# A nanobody against a Perkinsus BAG domain, mutation by mutation

The nanobody covers a mostly helical face of a BAG domain-containing protein from Perkinsus. That surface is rich in acidic side chains, with basic ones and an exposed phenylalanine among them.

Target sequence: MSALSQETCGALEELDRQLADIEAEVRQVEGELDSGCLTPERAQHVLAQVEARLDKLQFRGIDEIETGNLHSGKETAKYARKELVRRAEQLSQKIESIFRHLHAAA

Starting nanobody: QVQLAESGGGLVQAGGSLRLSCAASGRGATVISMGWFRQAPGKERDFVAGIRTGRGRIYYADSVKGRFTITRDNYKNTLYLQMDSLKPEDTAVYYCKGTYVDDVTGEYFDVWGQGTLVTVSS

Predicted starting complex, target first:
């Protein structure tokens, strides 16, 4: 694997870890809301911070990955990046849904 | 088959302003996000500003925050970057990028424009 391909795969793996952390935080907030351990006001504050991290991951992470210039591992890297895009978008929509629910309950 | 075309680049003196435009054309895909990137000679491409289309969330690089404003005209399908208080460090080729989902296959893909040169003189 070329040095450029290794660097790109390493970046994608790091983004995967960061996205998984954000996904876990959102699940934690959902669980705490469901159990009554987190007030809606506090949840909105936490989710706003999580959303800012997700925006950074999307714009400064995933969107900066270039796969078209790879000689080896190109299709694997393209697939991995597309999956990160999909997961990040799904998570963004989930956060928005939680916000809408919290606002409606208020 | 989405295409992006940038315009509005040019030569401007430090402290001046420019407005970049990025016109999107084509059909069969739905835009998820759009953004501006820039590449100075000998440097890696760097993020400038981005916008999510559905909820309109905006993110700026620290180096341009407060000086640059990204907007999108959904009706005209055009992305703008208003660049004020320009510095020589802002000299770069500016690229428009969009992330789309194919309306038929559901696959995500990126589209890049050709770039427009911005030169900020001392």
């Amino acid at each position: 694997m070329s040095a450029l391909s290794q660097e790109t795969c390493g970046a994608l793996e790091e983004l995967d870890r960061q996205l998984a952390d954000i996904e876990a935080e959102v699940r934690q907030v959902e669980g705490e809301l469901d159990s009554g351990c987190l007030t809606p006001e506090r949840a909105q504050h936490v989710l706003a911070q999580v959303e800012a991290r997700l925006d950074k991951l999307q714009f400064r992470g995933i969107d900066e990955i270039e796969t078209g210039n790879l000689h080896s591992g190109k299709e694997t890297a393209k697939y991995a990046r597309k999956e990160l895009v999909r997961r990040a978008e799904q998570l963004s929509q989930k956060i928005e849904s939680i916000f809408r629910h919290l606002h409606a309950a208020a | 088959q989405v295409q992006l075309a940038e315009s509005g680049g040019g030569l401007v003196q430090a402290g001046g302003s420019l407005r970049l435009s990025c016109a999107a054309s084509g059909r069969g895909a739905t835009v998820i996000s759009m953004g501006w990137f820039r590449q100075a000679p000998g440097k890696e491409r760097d993020f400038v500003a981005g916008i999510r289309t559905g909820r309109g969330r905006i993110y700026y690089a620290d180096s341009v925050k407060g000086r640059f404003t990204i907007t999108r005209d959904n009706y005209k399908n055009t992305l703008y970057l208003q660049m004020d208080s320009l510095k020589p460090e802002d000299t770069a080729v500016y690229y428009c990028k969009g992330t789309y989902v194919d309306d038929v296959t559901g696959e995500y893909f990126d589209v890049w424009g050709q770039g427009t040169l911005v030169t900020v003189s001392s």

All structures and binding changes here are computational predictions, not experimental observations. Numbering runs sequentially along each chain rather than following an antibody scheme. Mutations are always in the binder, and each mutant is compared with the current lead, initially the starting design.

## CDR2 and the surface around Phe59

Glycine 50 to aspartate is predicted to bind far more loosely than the current lead. Gly50 only grazes the target's Phe59, and the mutant cannot be docked reliably. A charge may be hard to bury beside that ring.

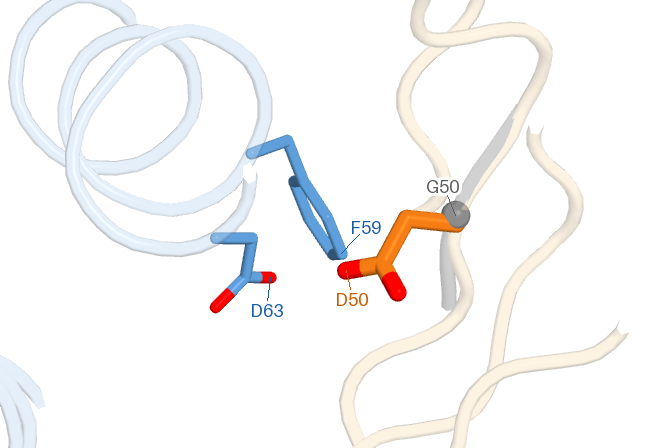
Glycine 50 to aspartate, overlaid on the earlier pose near Phe59 and Asp63, with the old side chain gray, the new orange and target residues blue. Each close-up shows one of several predicted models, with close polar atoms joined by dashes; the description keeps to bonds found in a majority of the models.

Tyrosine 59 to arginine would seem to lower predicted affinity. The binder's Tyr59 lies against the target's Lys56, Phe59 and Arg60. Arginine trades Arg60 for Asp55 and brings a positive charge near Lys56, which probably costs it.

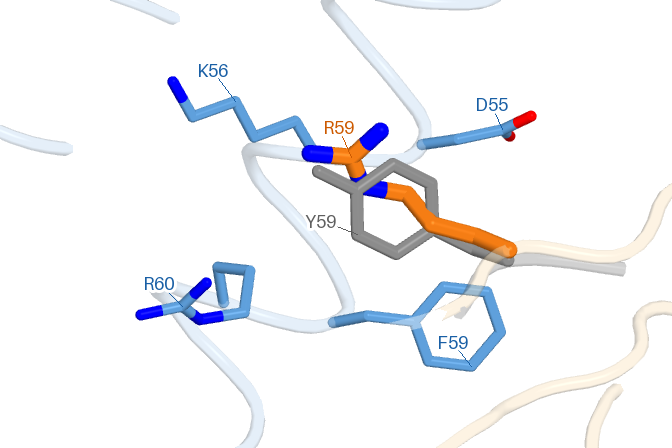
Tyrosine 59 to arginine, with target Asp55, Lys56, Phe59 and Arg60.

Arginine 52 to asparagine impairs modelled binding. Arg52 rests on the target's Phe59 and forms a salt bridge with Glu89. The mutant has no dependable pose, but a short, neutral amide cannot supply that bridge.

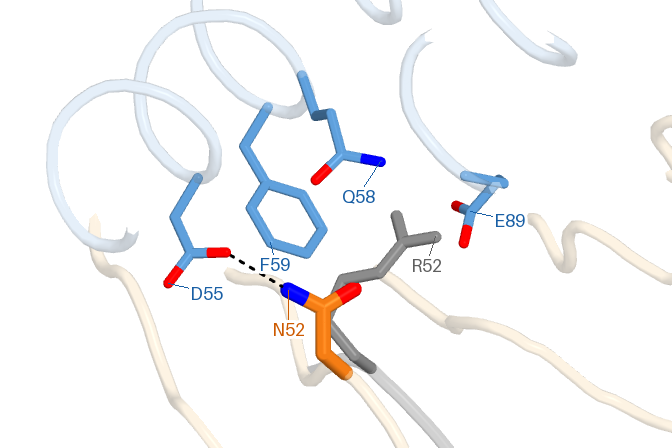
Arginine 52 to asparagine, with target Asp55, Gln58, Phe59 and Glu89.

Arginine 57 to aspartate flags a large predicted affinity loss. Arg57 bridges to the target's Glu51 and Asp55 and hydrogen-bonds to Ser92. The mutant's placement is uncertain, though repulsion between acids is a plausible cause.

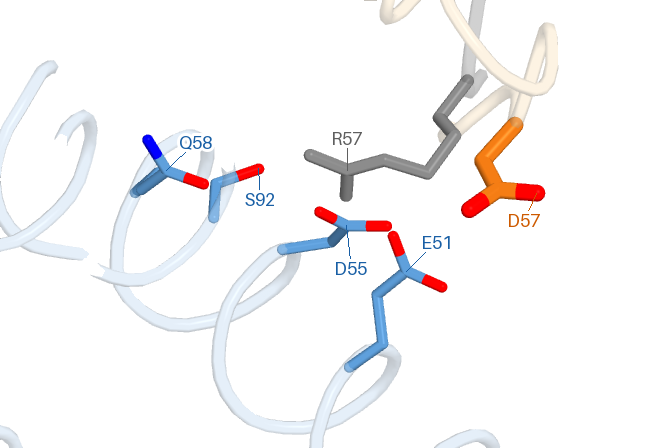
Arginine 57 to aspartate, with target Glu51, Asp55, Gln58 and Ser92.

Glycine 50 to tyrosine is also predicted to be far looser, without a trustworthy pose. With both an acid and an aromatic faring badly, I suspect there is little room beside the target's Phe59.

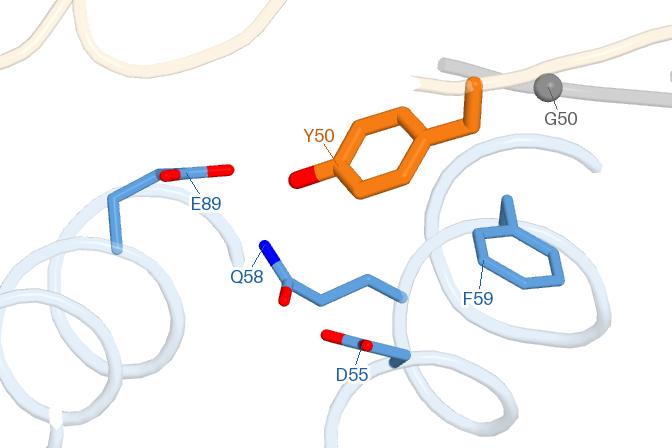
Glycine 50 to tyrosine, with target Asp55, Gln58, Phe59 and Glu89.

Arginine 52 to tyrosine appears to reduce computed affinity, and its pose is unresolved. Like asparagine, tyrosine offers no positive charge to the target's Glu89.

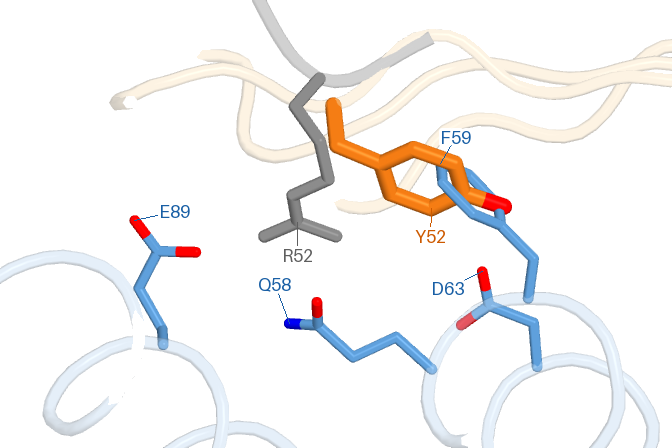
Arginine 52 to tyrosine, overlaid on the earlier pose near target Gln58, Phe59, Asp63 and Glu89.

## The helix carrying Glu89 and Glu96, and its neighbor

Tyrosine 108 to tryptophan severely impairs predicted binding. Tyr108, in CDR3, lies across the target's Val85, Arg86 and Glu89. No convincing complex emerges for the mutant, so the larger ring may not fit.

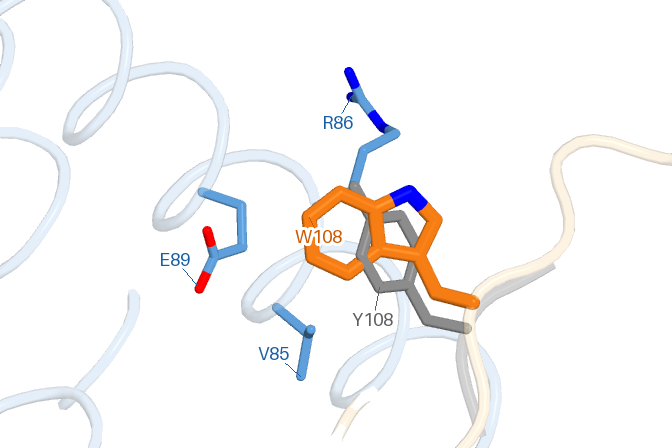
Tyrosine 108 to tryptophan, with target Val85, Arg86 and Glu89.

Arginine 55 to asparagine registers as roughly neutral for predicted affinity. The salt bridge to the target's Glu96 becomes a hydrogen bond, packing there survives, and the binder's Lys97 gains packing against Asp63. The charge seems dispensable, but the lead keeps Arg55.

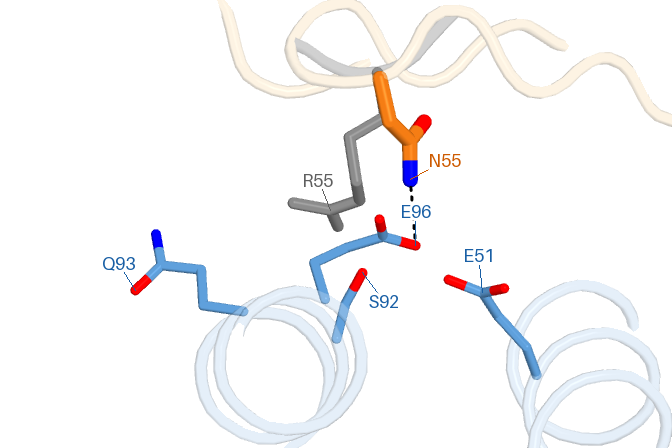
Arginine 55 to asparagine, with target Glu51, Ser92, Gln93 and Glu96.

Tyrosine 59 to proline is expected to bind more loosely than the lead. The model cannot settle on a pose. Proline removes the ring that covers the target's Lys56, Phe59 and Arg60, and could distort the binder's strand.

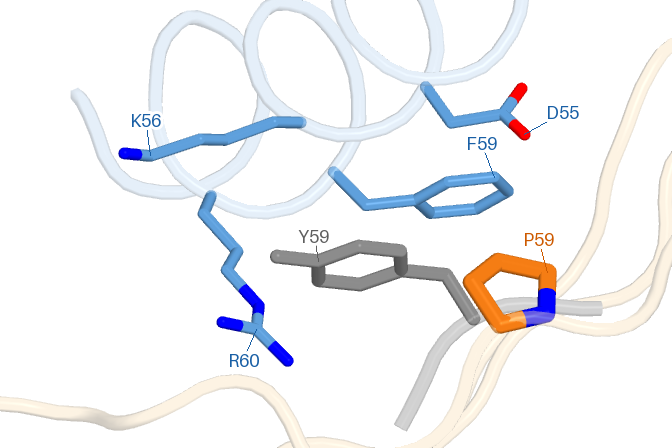
Tyrosine 59 to proline, with target Asp55, Lys56, Phe59 and Arg60.

Valine 101 to arginine would seem to raise predicted affinity, and becomes the current lead. Val101 has no consistent contact, and arginine merely brushes the target's Gln93, while the binder's Lys97 gains packing on Asp63. These contacts hardly explain the gain, though extra positive charge may suit this acidic face.

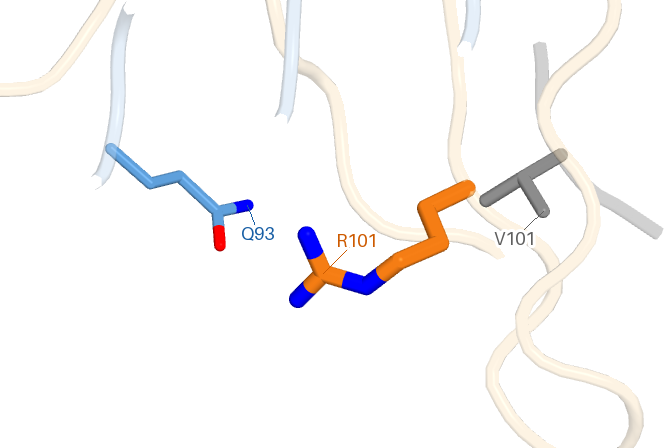
Valine 101 to arginine, with target Gln93.

## The center of the interface

Arginine 52 to lysine improves modelled binding and is carried forward alongside Arg101. In the lead, Arg52 bridges to the target's Asp55 and Glu89 and hydrogen-bonds to Gln58 and Ser92. Lysine keeps the Glu89 bridge, the Gln58 bond and packing on Asp55 and Phe59, but drops the Asp55 bridge and Ser92 bond. Given asparagine and tyrosine, positive charge seems important here. The contacts don't show why lysine beats arginine.

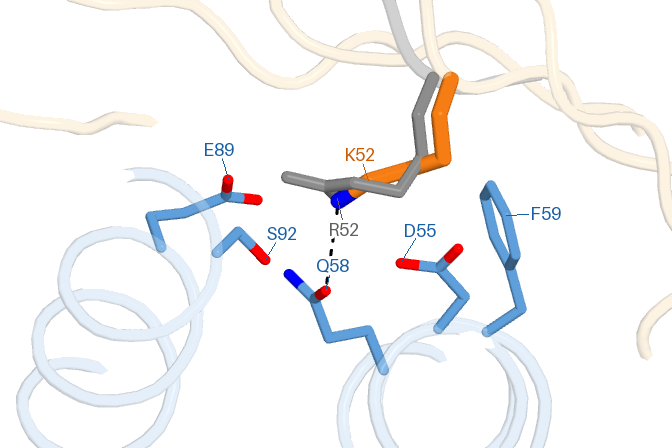
Arginine 52 to lysine, with target Asp55, Gln58, Phe59, Glu89 and Ser92.

Glycine 50 to aspartate, now on the updated lead, again flags a large predicted loss. The mutant still lacks a reliable pose, suggesting that the spot beside the target's Phe59 remains cramped.

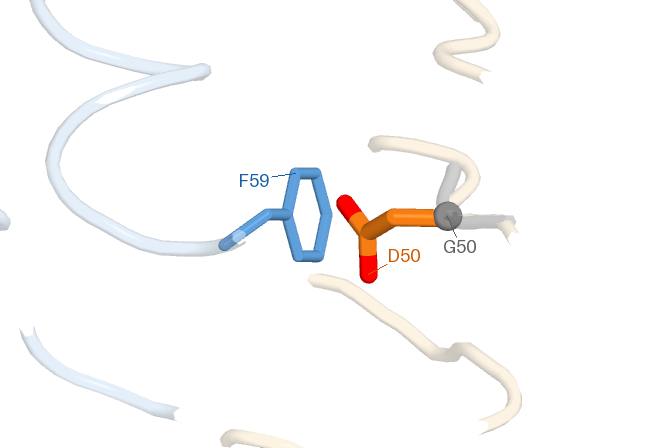
Glycine 50 to aspartate, overlaid on the earlier pose near target Phe59.

Lysine 97 to arginine is predicted to loosen binding. Both residues pack and pair with the target's Asp63, but arginine sits close to the like-charged Arg81. Despite some added CDR2 contacts, the framework's Arg45 loses Glu66 and Phe47 loses its backbone hydrogen bond to Glu64. The bulkier group may nudge that edge away.

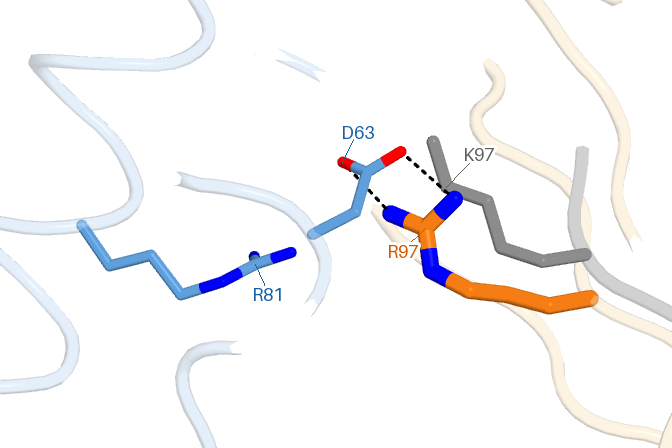
Lysine 97 to arginine, with target Asp63 and Arg81.

Tyrosine 108 to lysine appears to cut computed affinity sharply, leaving no dependable pose. In this lead, Tyr108 covers the target's Val85, Arg86 and Glu89 and hydrogen-bonds to Gln93. Since tryptophan also fares badly, tyrosine's particular size and hydroxyl may both matter.

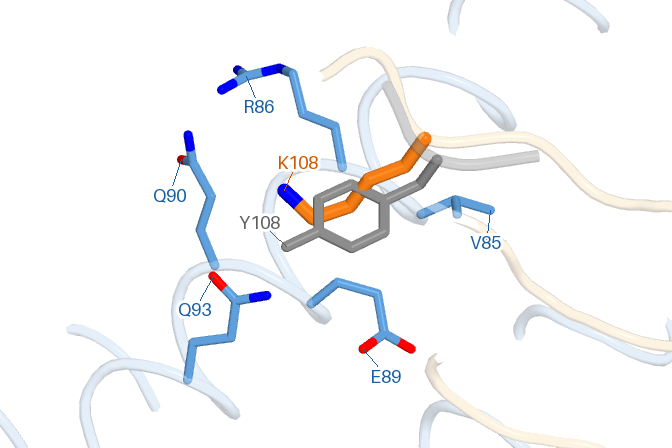
Tyrosine 108 to lysine, with target Val85, Arg86, Glu89, Gln90 and Gln93.

## The acidic stretch from Glu51 to Asp63

Arginine 57 to serine impairs predicted binding. Serine hydrogen-bonds to the target's Asp55 but gives up the salt bridges and the packing on Glu51. The binder's Arg55 picks up packing on Glu51 and Glu96, while framework contacts with Glu64 and Glu66 thin out. Serine may simply be too short.

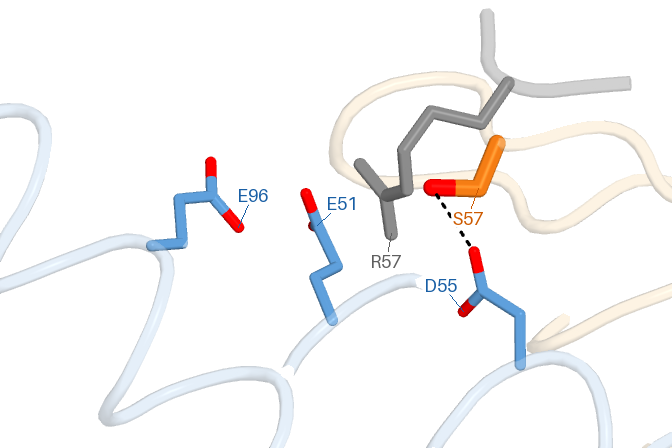
Arginine 57 to serine, with target Glu51, Asp55 and Glu96.

Tyrosine 59 to glycine flags a predicted affinity loss. Here Tyr59 spans the target's Ala52, Asp55, Lys56 and Phe59 and hydrogen-bonds to Asp55, whereas glycine only skims Phe59. Among other shifts, the binder's Ser33 leaves Phe59 and Lys52 loses its Glu89 bridge. Together with arginine and proline, this suggests the ring supports the surrounding interface.

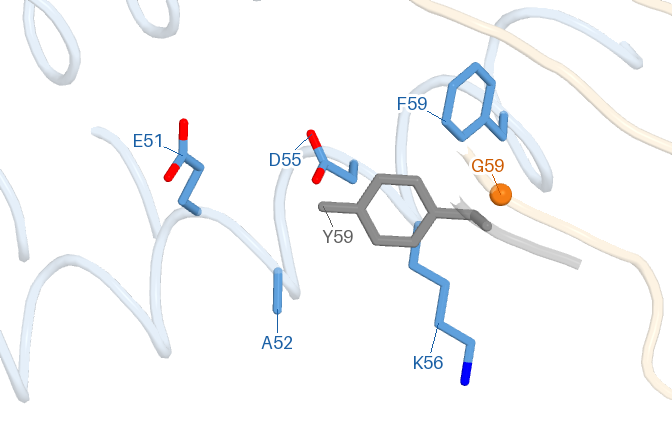
Tyrosine 59 to glycine, with target Glu51, Ala52, Asp55, Lys56 and Phe59.

Threonine 99 to arginine is predicted to bind more tightly, and joins the lead. Thr99 scarcely reaches the target's Glu89. Arginine bridges to both Asp63 and Glu89, hydrogen-bonds to Gln58 and lies against Val85, while the binder's Arg45 gains a hydrogen bond to the Asp63 backbone. That apparently outweighs its closeness to the target's Arg81, along with Lys52 losing Gln58 and Lys97 losing its packing on Asp63.

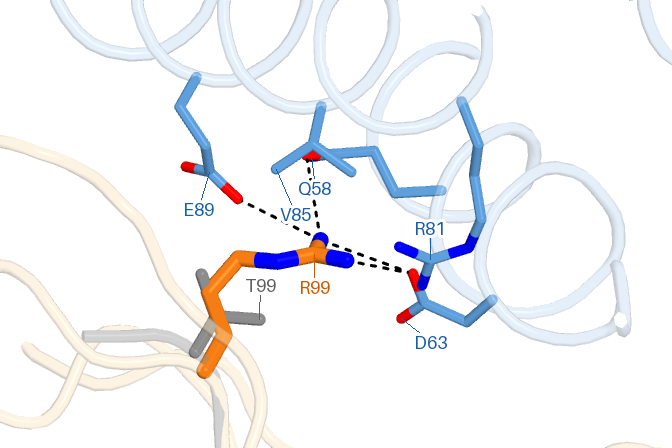
Threonine 99 to arginine, with target Gln58, Asp63, Arg81, Val85 and Glu89.

Arginine 57 to leucine would seem to leave predicted affinity about where it is, so Arg57 stays. Leucine still packs against the target's Glu51, although the bridges to Glu51 and Asp55 vanish, as does the binder's Arg55 bridge to Glu96. Set beside serine and aspartate, this suggests that packing can stand in for positive charge, though the backgrounds differ.

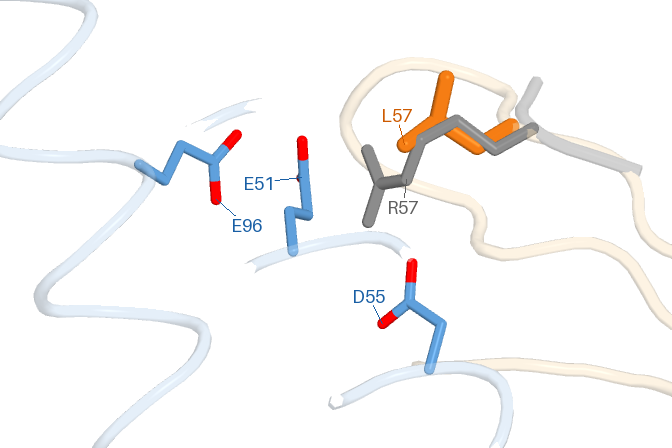
Arginine 57 to leucine, with target Glu51, Asp55 and Glu96.

## The whole interface

The best design combines valine 101 to arginine, arginine 52 to lysine and threonine 99 to arginine. It is predicted to bind far better than the start, with a confidently modelled interface.

Final nanobody: QVQLAESGGGLVQAGGSLRLSCAASGRGATVISMGWFRQAPGKERDFVAGIKTGRGRIYYADSVKGRFTITRDNYKNTLYLQMDSLKPEDTAVYYCKGRYRDDVTGEYFDVWGQGTLVTVSS

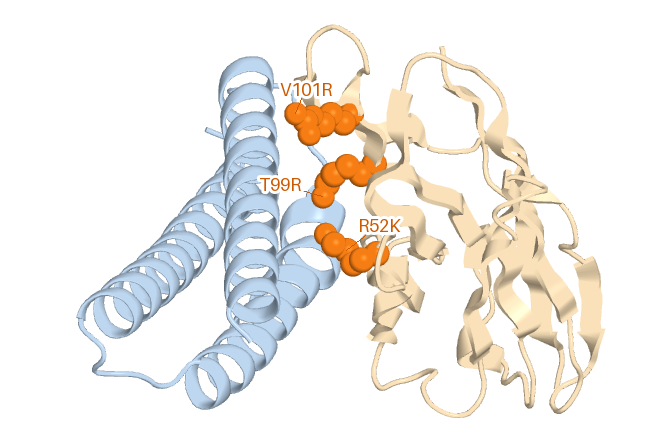
The final complex, with the target pale blue, the binder pale orange and side chains that differ from the start as orange spheres.

The predictions favor positive side chains aimed at the target's Asp55, Asp63 and Glu89: lysine at binder positions 52 and 97, and arginine at 99. Arginine also helps at 101, for less obvious reasons. They favor tyrosine at 59 against the Lys56 and Phe59 patch, tyrosine at 108 over Glu89, and glycine at 50. The framework's Phe37, Arg45 and Phe47, never mutated here, hold the target's Asp63 to Glu66 edge.

The rim looks more forgiving: position 55 accepts asparagine, and 57 accepts arginine or leucine against Glu51. What the predictions disfavor is bulk or negative charge at 50, an acid or a small side chain at 57, a neutral residue at 52, arginine at 97, and replacing the tyrosine at 59 or 108.